# A nanobody against UPF0250 protein CMP95_11285

Let's begin with the surface our nanobody covers. It belongs to UPF0250 protein CMP95_11285, from Gammaproteobacteria, and takes in one face of a helix, several strands and a loop near the N-terminus.

Here is the target: MNNRIPLENLKIQFPCEYPIKVIGTTSPKFFMTVMQILLKYDPSLSLAKTSERMSREGKYTSITFQFFAQGEQQLKSMFAELKNCSMVRLVL

And here is our starting binder: QLQLVESGGGLVQAGGSLRLSCTASGSYHAIGWFRQGPGKEREFVAVIRSFFDITYYVDSVKGRFTISRDNAKNTLYLQMNSLKSEDTAVYYCAATLRPASEDFDYWGKGTRVTVSS

Every structure and every change in binding we discuss is computed rather than measured. Residues are numbered sequentially along each chain, with no antibody scheme. Each step makes replacements in the running best and is compared with it.

## 1. Arg49→Leu

We start with binder Arg49, whose contacts are unknown because the starting design cannot be placed reliably. Arg49→Leu — predicted call: far better.

A pose emerges, with Leu49 against target Phe79. A compact hydrophobic side chain probably suits that aromatic neighbor better than a long, charged one. This becomes the running best.

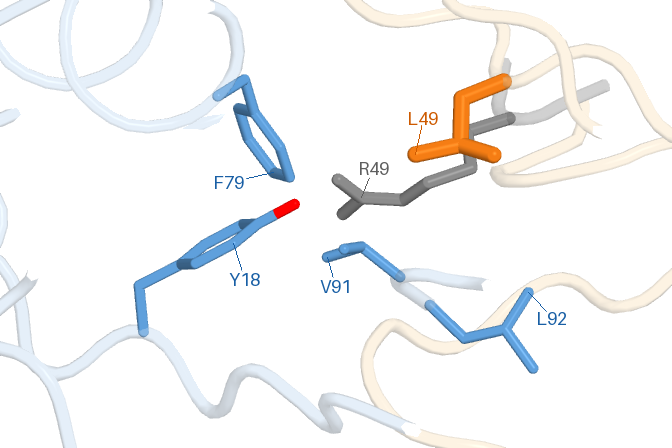
Arg49→Leu, with the old side chain in gray, the new in orange, and target Tyr18, Phe79, Val91 and Leu92 in blue. Here and below, any dashes link polar atoms that lie close in one sampled model; only those that persist from model to model count as bonds in the text.

## 2. Phe104→Thr

Binder Phe104 rests on target Leu92. Against the running best, the predicted binding outcome for Phe104→Thr is a loss.

Threonine, likely too short, finds no lasting partner. The binder shifts, and its Glu102 loses contacts with target Lys21, Ile23 and Ser62. We keep phenylalanine.

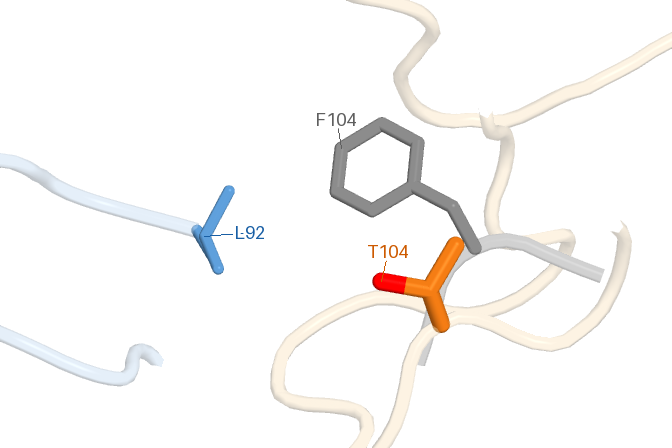
Phe104→Thr beside target Leu92.

## 3. Tyr28→Arg

Binder Tyr28 only grazes target Leu10. Introducing Tyr28→Arg leaves predicted affinity about the same.

Arginine brushes the same leucine, suggesting that this position lies at the rim of the interface. The running best stands.

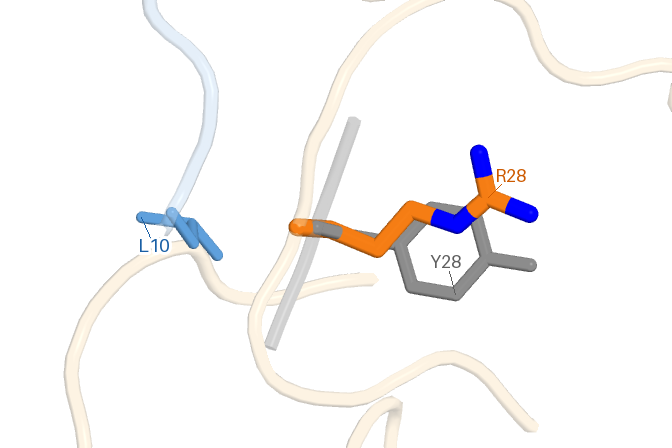
Tyr28→Arg beside target Leu10.

## 4. Tyr28→Lys + Ala100→Leu

Now we pair that rim position with binder Ala100, which nestles against target Pro19, Ile20 and Lys21 and shares a backbone-to-backbone hydrogen bond with Leu92. Tyr28→Lys + Ala100→Leu — computed call: far worse.

No reliable pose remains, and we keep neither. Leucine may be too bulky where the backbones approach so closely, though the two replacements are not separated.

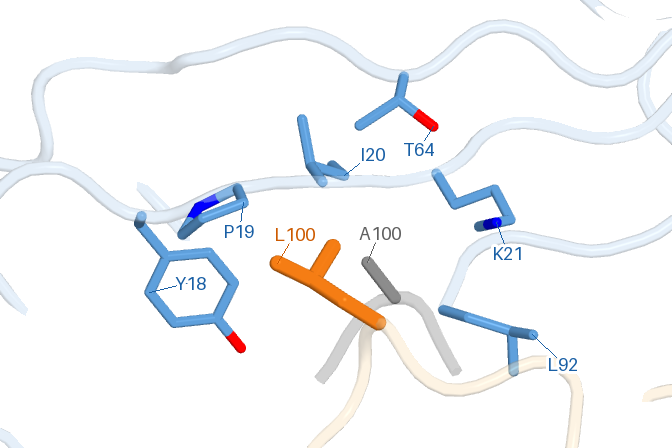
Ala100→Leu among target Pro19, Ile20, Lys21 and Leu92.

## 5. Leu49→Ile + Phe52→Tyr

Binder Leu49 touches target Phe79, while binder Phe52 lies along the target helix, on Glu72, Leu75, Lys76 and Phe79. The modelled outcome for this pair is a loss.

In the shifted pose, Ile49 merely skims target Val91 and Leu92, and Tyr52 retains only Lys76. Either the altered branching or the added hydroxyl could disturb the fit. We set both aside.

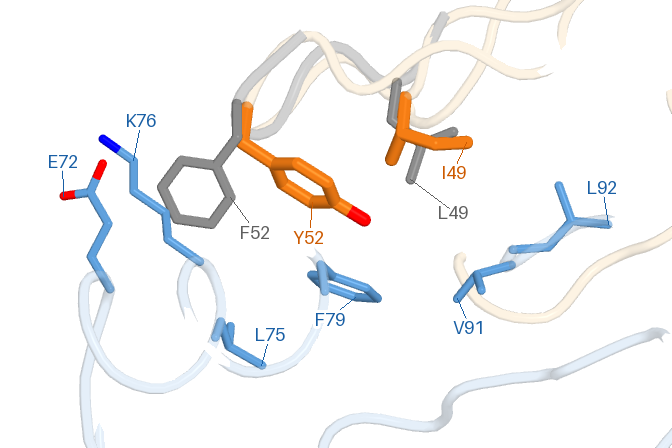
Leu49→Ile + Phe52→Tyr with target Glu72, Leu75, Lys76, Phe79, Val91 and Leu92.

## 6. Thr55→Tyr + Tyr56→Asp

Binder Thr55 hydrogen-bonds to target Lys83, and binder Tyr56 covers target Arg89, Leu90 and Val91. Introducing both replacements sharply decreases predicted affinity.

The binder can no longer be placed with confidence, so we drop the pair. Aspartate probably cannot supply the ring's packing, and extra bulk at 55 may also contribute.

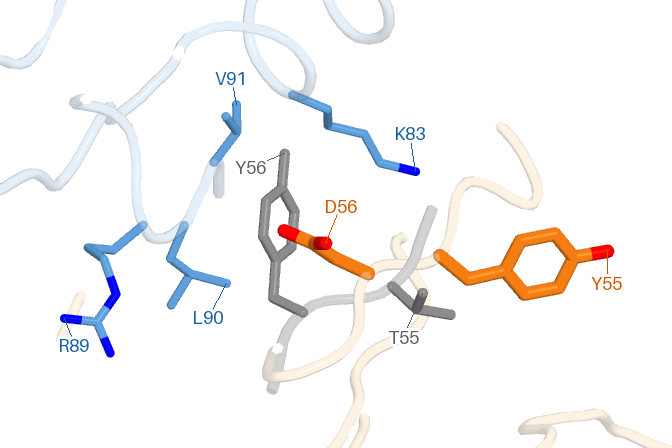
Thr55→Tyr + Tyr56→Asp with target Lys83, Arg89, Leu90 and Val91.

## 7. Tyr28→Asp + Ser101→Phe

Both old contacts are faint: binder Tyr28 with target Leu10, and binder Ser101 with target Leu92. Tyr28→Asp + Ser101→Phe — predicted call: far worse.

With no dependable pose, contacts cannot tell us why. Notice that lightly engaged positions are not necessarily free to change. Neither replacement stays.

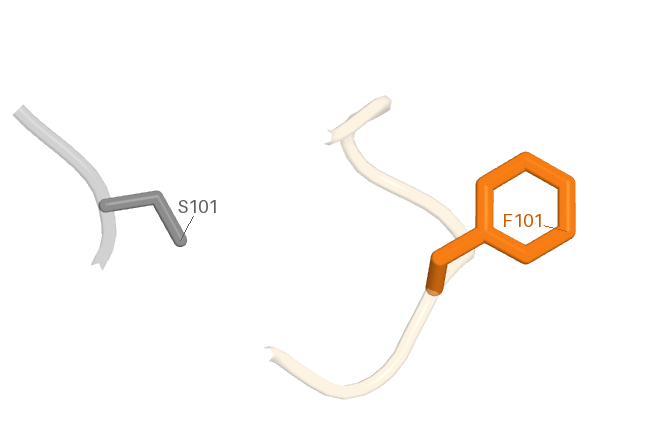
Ser101→Phe laid onto the earlier design's pose, with no target residue near enough to draw.

## 8. Ser50→Ala + Glu102→Asp

Binder Ser50 has no consistent partner. Binder Glu102 lies against target Lys21 and Ile23, forms salt bridges with Lys21 and Arg53, and hydrogen-bonds to Ser62. Compared with the running best, the computed binding outcome is a gain.

Ala50 has no regular contact either, and Asp102 keeps only the salt bridges. The pose moves, taking binder Phe51 off target Phe79. These contacts don't explain the improvement, but both replacements go forward.

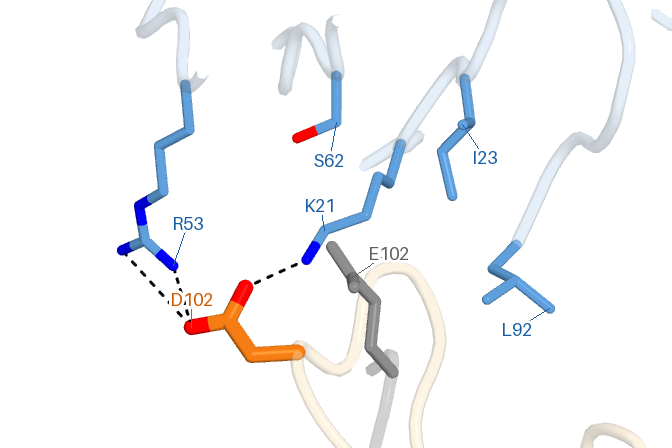
Glu102→Asp with target Lys21, Ile23, Arg53, Ser62 and Leu92.

## 9. Phe104→Tyr

Back to binder Phe104, on target Leu92. Introducing Phe104→Tyr greatly decreases expected affinity.

Tyrosine hardly reaches that leucine, and the binder shifts, parting its Phe52 from target Glu72 and its Tyr56 from target Arg89. Together with threonine, this suggests a preference for a wholly nonpolar ring. Phenylalanine stays.

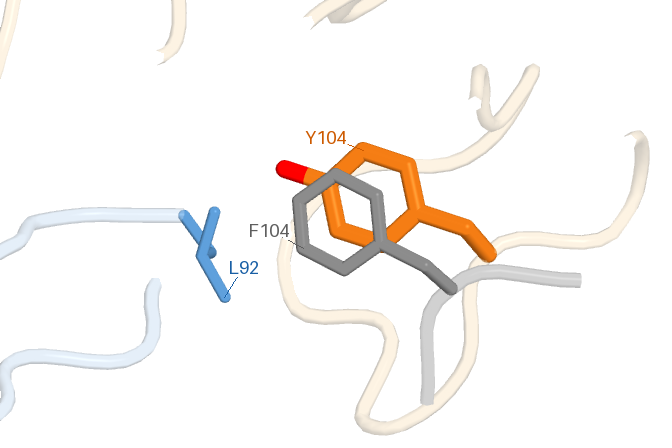
Phe104→Tyr beside target Leu92.

## 10. Ala30→Tyr + Phe52→Trp

Binder Ala30 just brushes target Leu92, and binder Phe52 spans the target helix from Glu72 to Phe79. Ala30→Tyr + Phe52→Trp — modelled call: far worse.

We get no trustworthy pose. Both side chains grow, so crowding is plausible, although we cannot say where. The running best is unchanged.

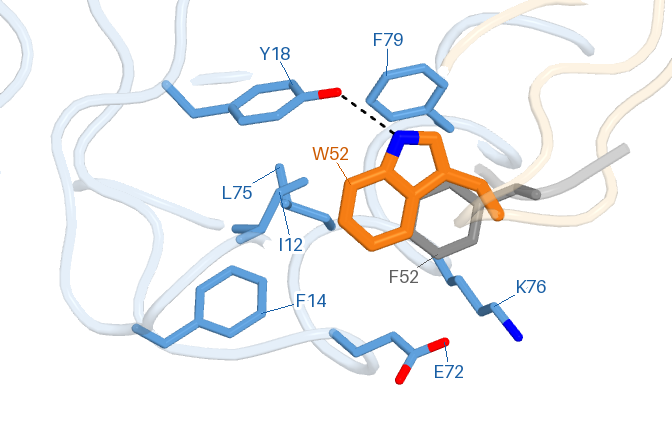
Phe52→Trp among target Ile12, Phe14, Tyr18, Glu72, Leu75, Lys76 and Phe79.

## 11. Ala50→Gln + Thr55→Asp

Binder Ala50 lacks a steady contact, while binder Thr55 hydrogen-bonds to target Lys83 through backbone and side chain. The predicted binding outcome for the pair is a loss.

Gln50 grazes target Leu7 and Leu10, and Asp55 keeps the backbone bond and forms a salt bridge with Lys83. Meanwhile, binder Phe52 leaves target Glu72. Perhaps the bridge does not repay the cost of stripping water from these polar groups. We keep neither.

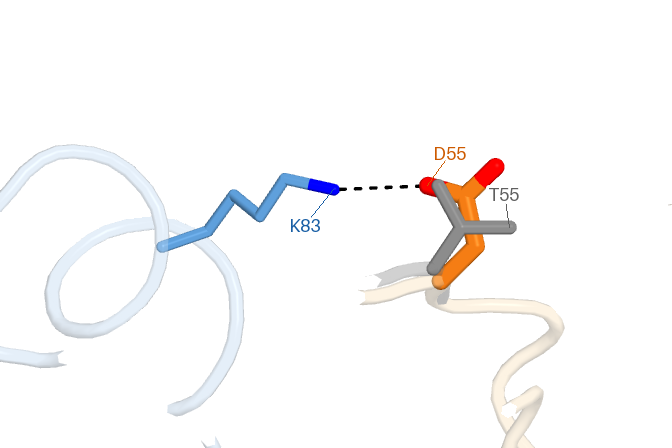
Thr55→Asp beside target Lys83.

## 12. Tyr56→Glu

Binder Tyr56 now lies across target Lys83, Arg89, Leu90 and Val91. Introducing Tyr56→Glu decreases computed affinity by a wide margin.

The pose becomes uncertain. You might expect an acid to suit nearby lysine and arginine, but this and step 6 suggest that the ring's broad surface matters more. We retain tyrosine.

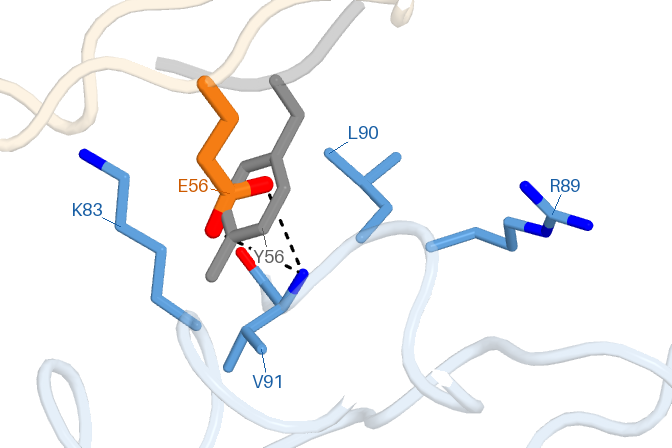
Tyr56→Glu with target Lys83, Arg89, Leu90 and Val91.

## 13. Ala100→Asp

Recall that binder Ala100 fits against target Pro19, Ile20 and Lys21, its backbone bonded to that of Leu92. Ala100→Asp — predicted call: far worse.

Only the Pro19 contact survives. The pose shifts, and binder Asp102 loses its salt bridge to target Lys21. As with leucine, there is probably too little room, and burying a charge may add to the cost. Alanine remains.

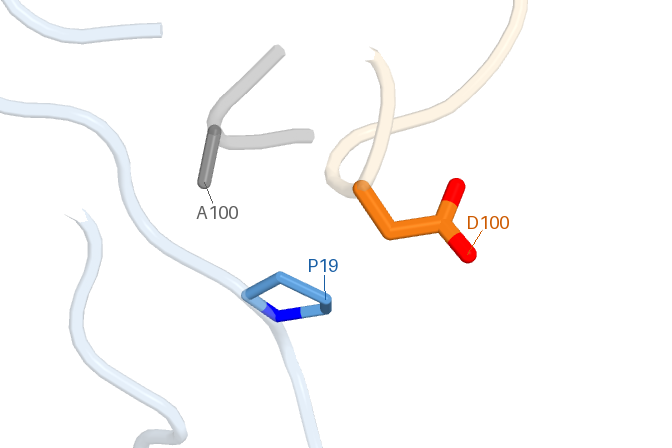
Ala100→Asp beside target Pro19, with the old binder laid onto the new pose.

## 14. Phe51→Ile + Asp102→Glu

Binder Phe51 touches Leu10 and Ile12 in the target's loop, and binder Asp102 pairs with target Lys21 and Arg53. With the running best as our comparison, the modelled binding outcome is a gain.

Ile51 reaches target Ile12, Tyr18, Leu75 and Phe79, linking loop, strand and helix. Glu102 keeps the salt bridges and regains its packing and its hydrogen bond to target Ser62, while binder Ala50 settles on target Leu10. A snugger hydrophobic fit and a longer acid may both help. This is the new running best.

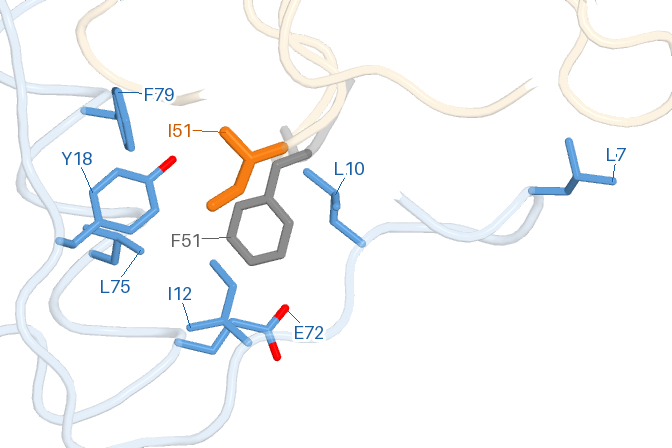
Phe51→Ile among target Leu10, Ile12, Tyr18, Leu75 and Phe79.

## 15. Ile51→Trp + Thr55→Glu

Binder Ile51 occupies that hydrophobic patch, and binder Thr55 still bonds to target Lys83. Introducing these replacements strongly decreases predicted affinity.

Trp51 meets target Ile12, Phe14 and Glu72, giving up Tyr18, Leu75 and Phe79, and Glu55 keeps only the backbone bond. The large ring may displace neighboring binder Phe52, which loses target Glu72, but either replacement could be responsible. Both are dropped.

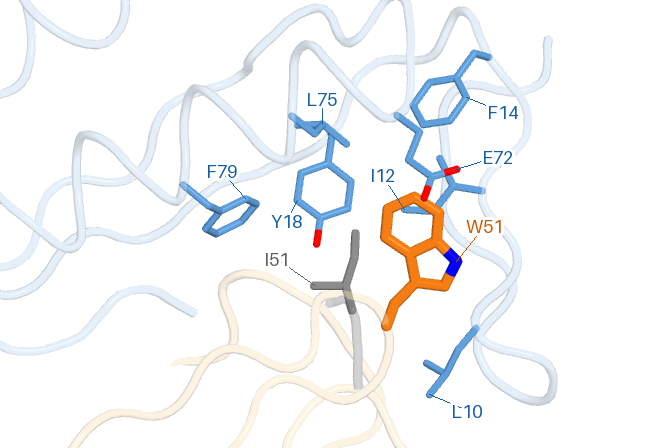
Ile51→Trp among target Ile12, Phe14, Tyr18, Glu72, Leu75 and Phe79.

## 16. Phe52→Ile

Here we change only binder Phe52, which covers target Glu72, Leu75, Lys76 and Phe79. Phe52→Ile — computed call: far worse.

Isoleucine holds just Lys76 and Phe79, and the binder moves. Hydrophobicity alone seems insufficient, and a branched side chain may sit awkwardly where a flat ring fits. We keep the ring.

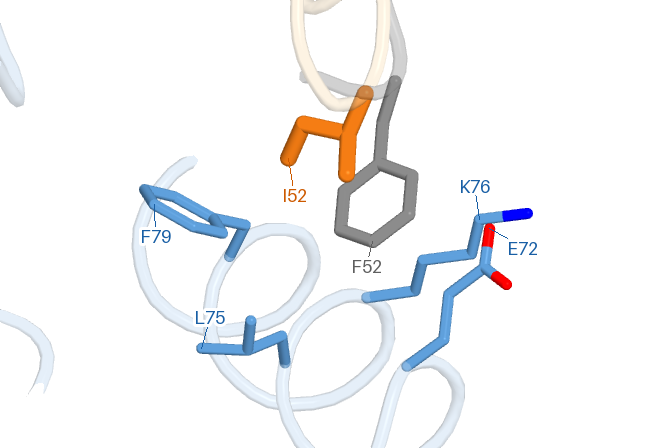
Phe52→Ile with target Glu72, Leu75, Lys76 and Phe79.

## 17. His29→Ile + Glu102→Lys

Binder His29 lightly touches target Leu10, Tyr18 and Leu92, and binder Glu102 engages target Lys21, Ile23, Arg53 and Ser62. The expected binding outcome for this pair is a loss.

Ile29 has no stable contact, Lys102 makes only glancing ones, and binder Ala100 loses its backbone bond to target Leu92. Repulsion from Lys21 and Arg53 is a likely cause, though position 29 may share the blame. Neither goes forward.

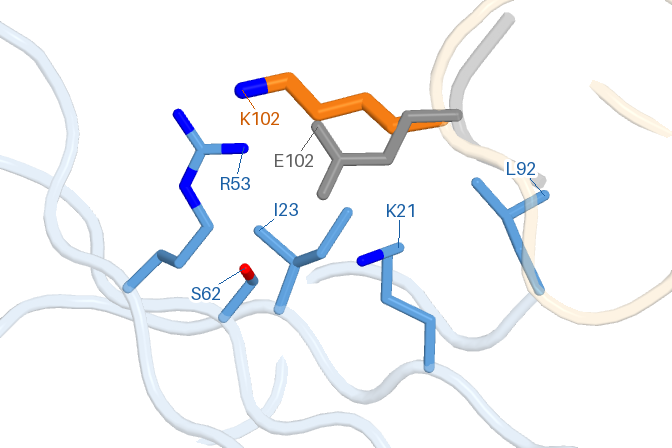
Glu102→Lys with target Lys21, Ile23, Arg53, Ser62 and Leu92.

## 18. Phe52→Gly + Ser101→Ala

Binder Phe52 lies along the target helix, and binder Ser101 skims target Leu92. Introducing Phe52→Gly + Ser101→Ala leaves modelled affinity roughly unchanged.

Gly52 scarcely meets target Lys76, but Ala101 makes a backbone hydrogen bond to target Lys21. Binder His29 also engages target Tyr18, and binder Ser27 reaches target Leu10. These gains may offset the missing ring, so we cannot conclude that glycine alone is harmless. The running best stands.

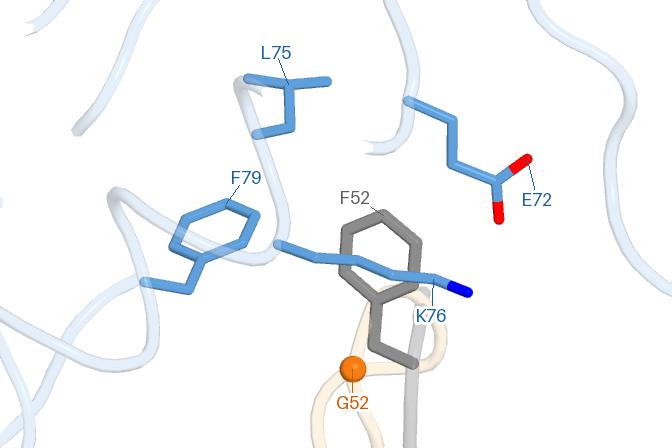
Phe52→Gly with target Glu72, Leu75, Lys76 and Phe79.

## What this target wants

The overall best comes from step 14 and is predicted to bind far better than the start, with a confidently modelled interface. It carries Arg49→Leu + Ser50→Ala + Phe51→Ile, with position 102 back at glutamate.

Here is its sequence: QLQLVESGGGLVQAGGSLRLSCTASGSYHAIGWFRQGPGKEREFVAVILAIFDITYYVDSVKGRFTISRDNAKNTLYLQMNSLKSEDTAVYYCAATLRPASEDFDYWGKGTRVTVSS

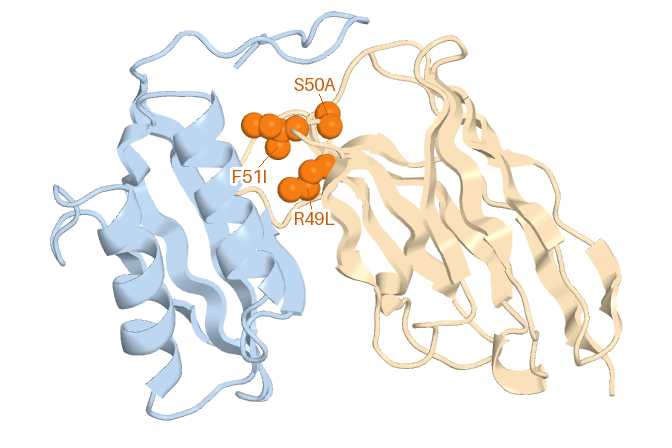
The whole final complex, with the target pale blue, the binder pale orange and side chains that differ from the start as orange spheres.

So what do the predictions favor? First, a hydrophobic center of the appropriate shape. Binder Ile51 sits among target Ile12, Tyr18, Leu75 and Phe79, with binder Phe52 and Ile54 on the target helix and Ala50 against the target's loop. Leucine is strongly favored over arginine at binder position 49, although it is not among the main final contacts.

Along the target's strands, they favor binder Tyr56 across target Arg89 to Val91, binder Phe104 on target Leu92, and a small residue at binder position 100, where the backbones bond. Polar partners complete the interface: binder Thr55 for target Lys83, binder Asp59, never varied here, for target Arg89, and an acid at binder position 102 for target Lys21 and Arg53.

On the binder, the predictions argue against an acid at 56 or 100, threonine or tyrosine at 104, and isoleucine at 52. Paired replacements add less certain warnings about extra bulk at 51, 52 and 100, an acid at 55, and a positive charge at 102. Above all, they favor preserving a close fit over adding a charge just because an opposite one lies nearby.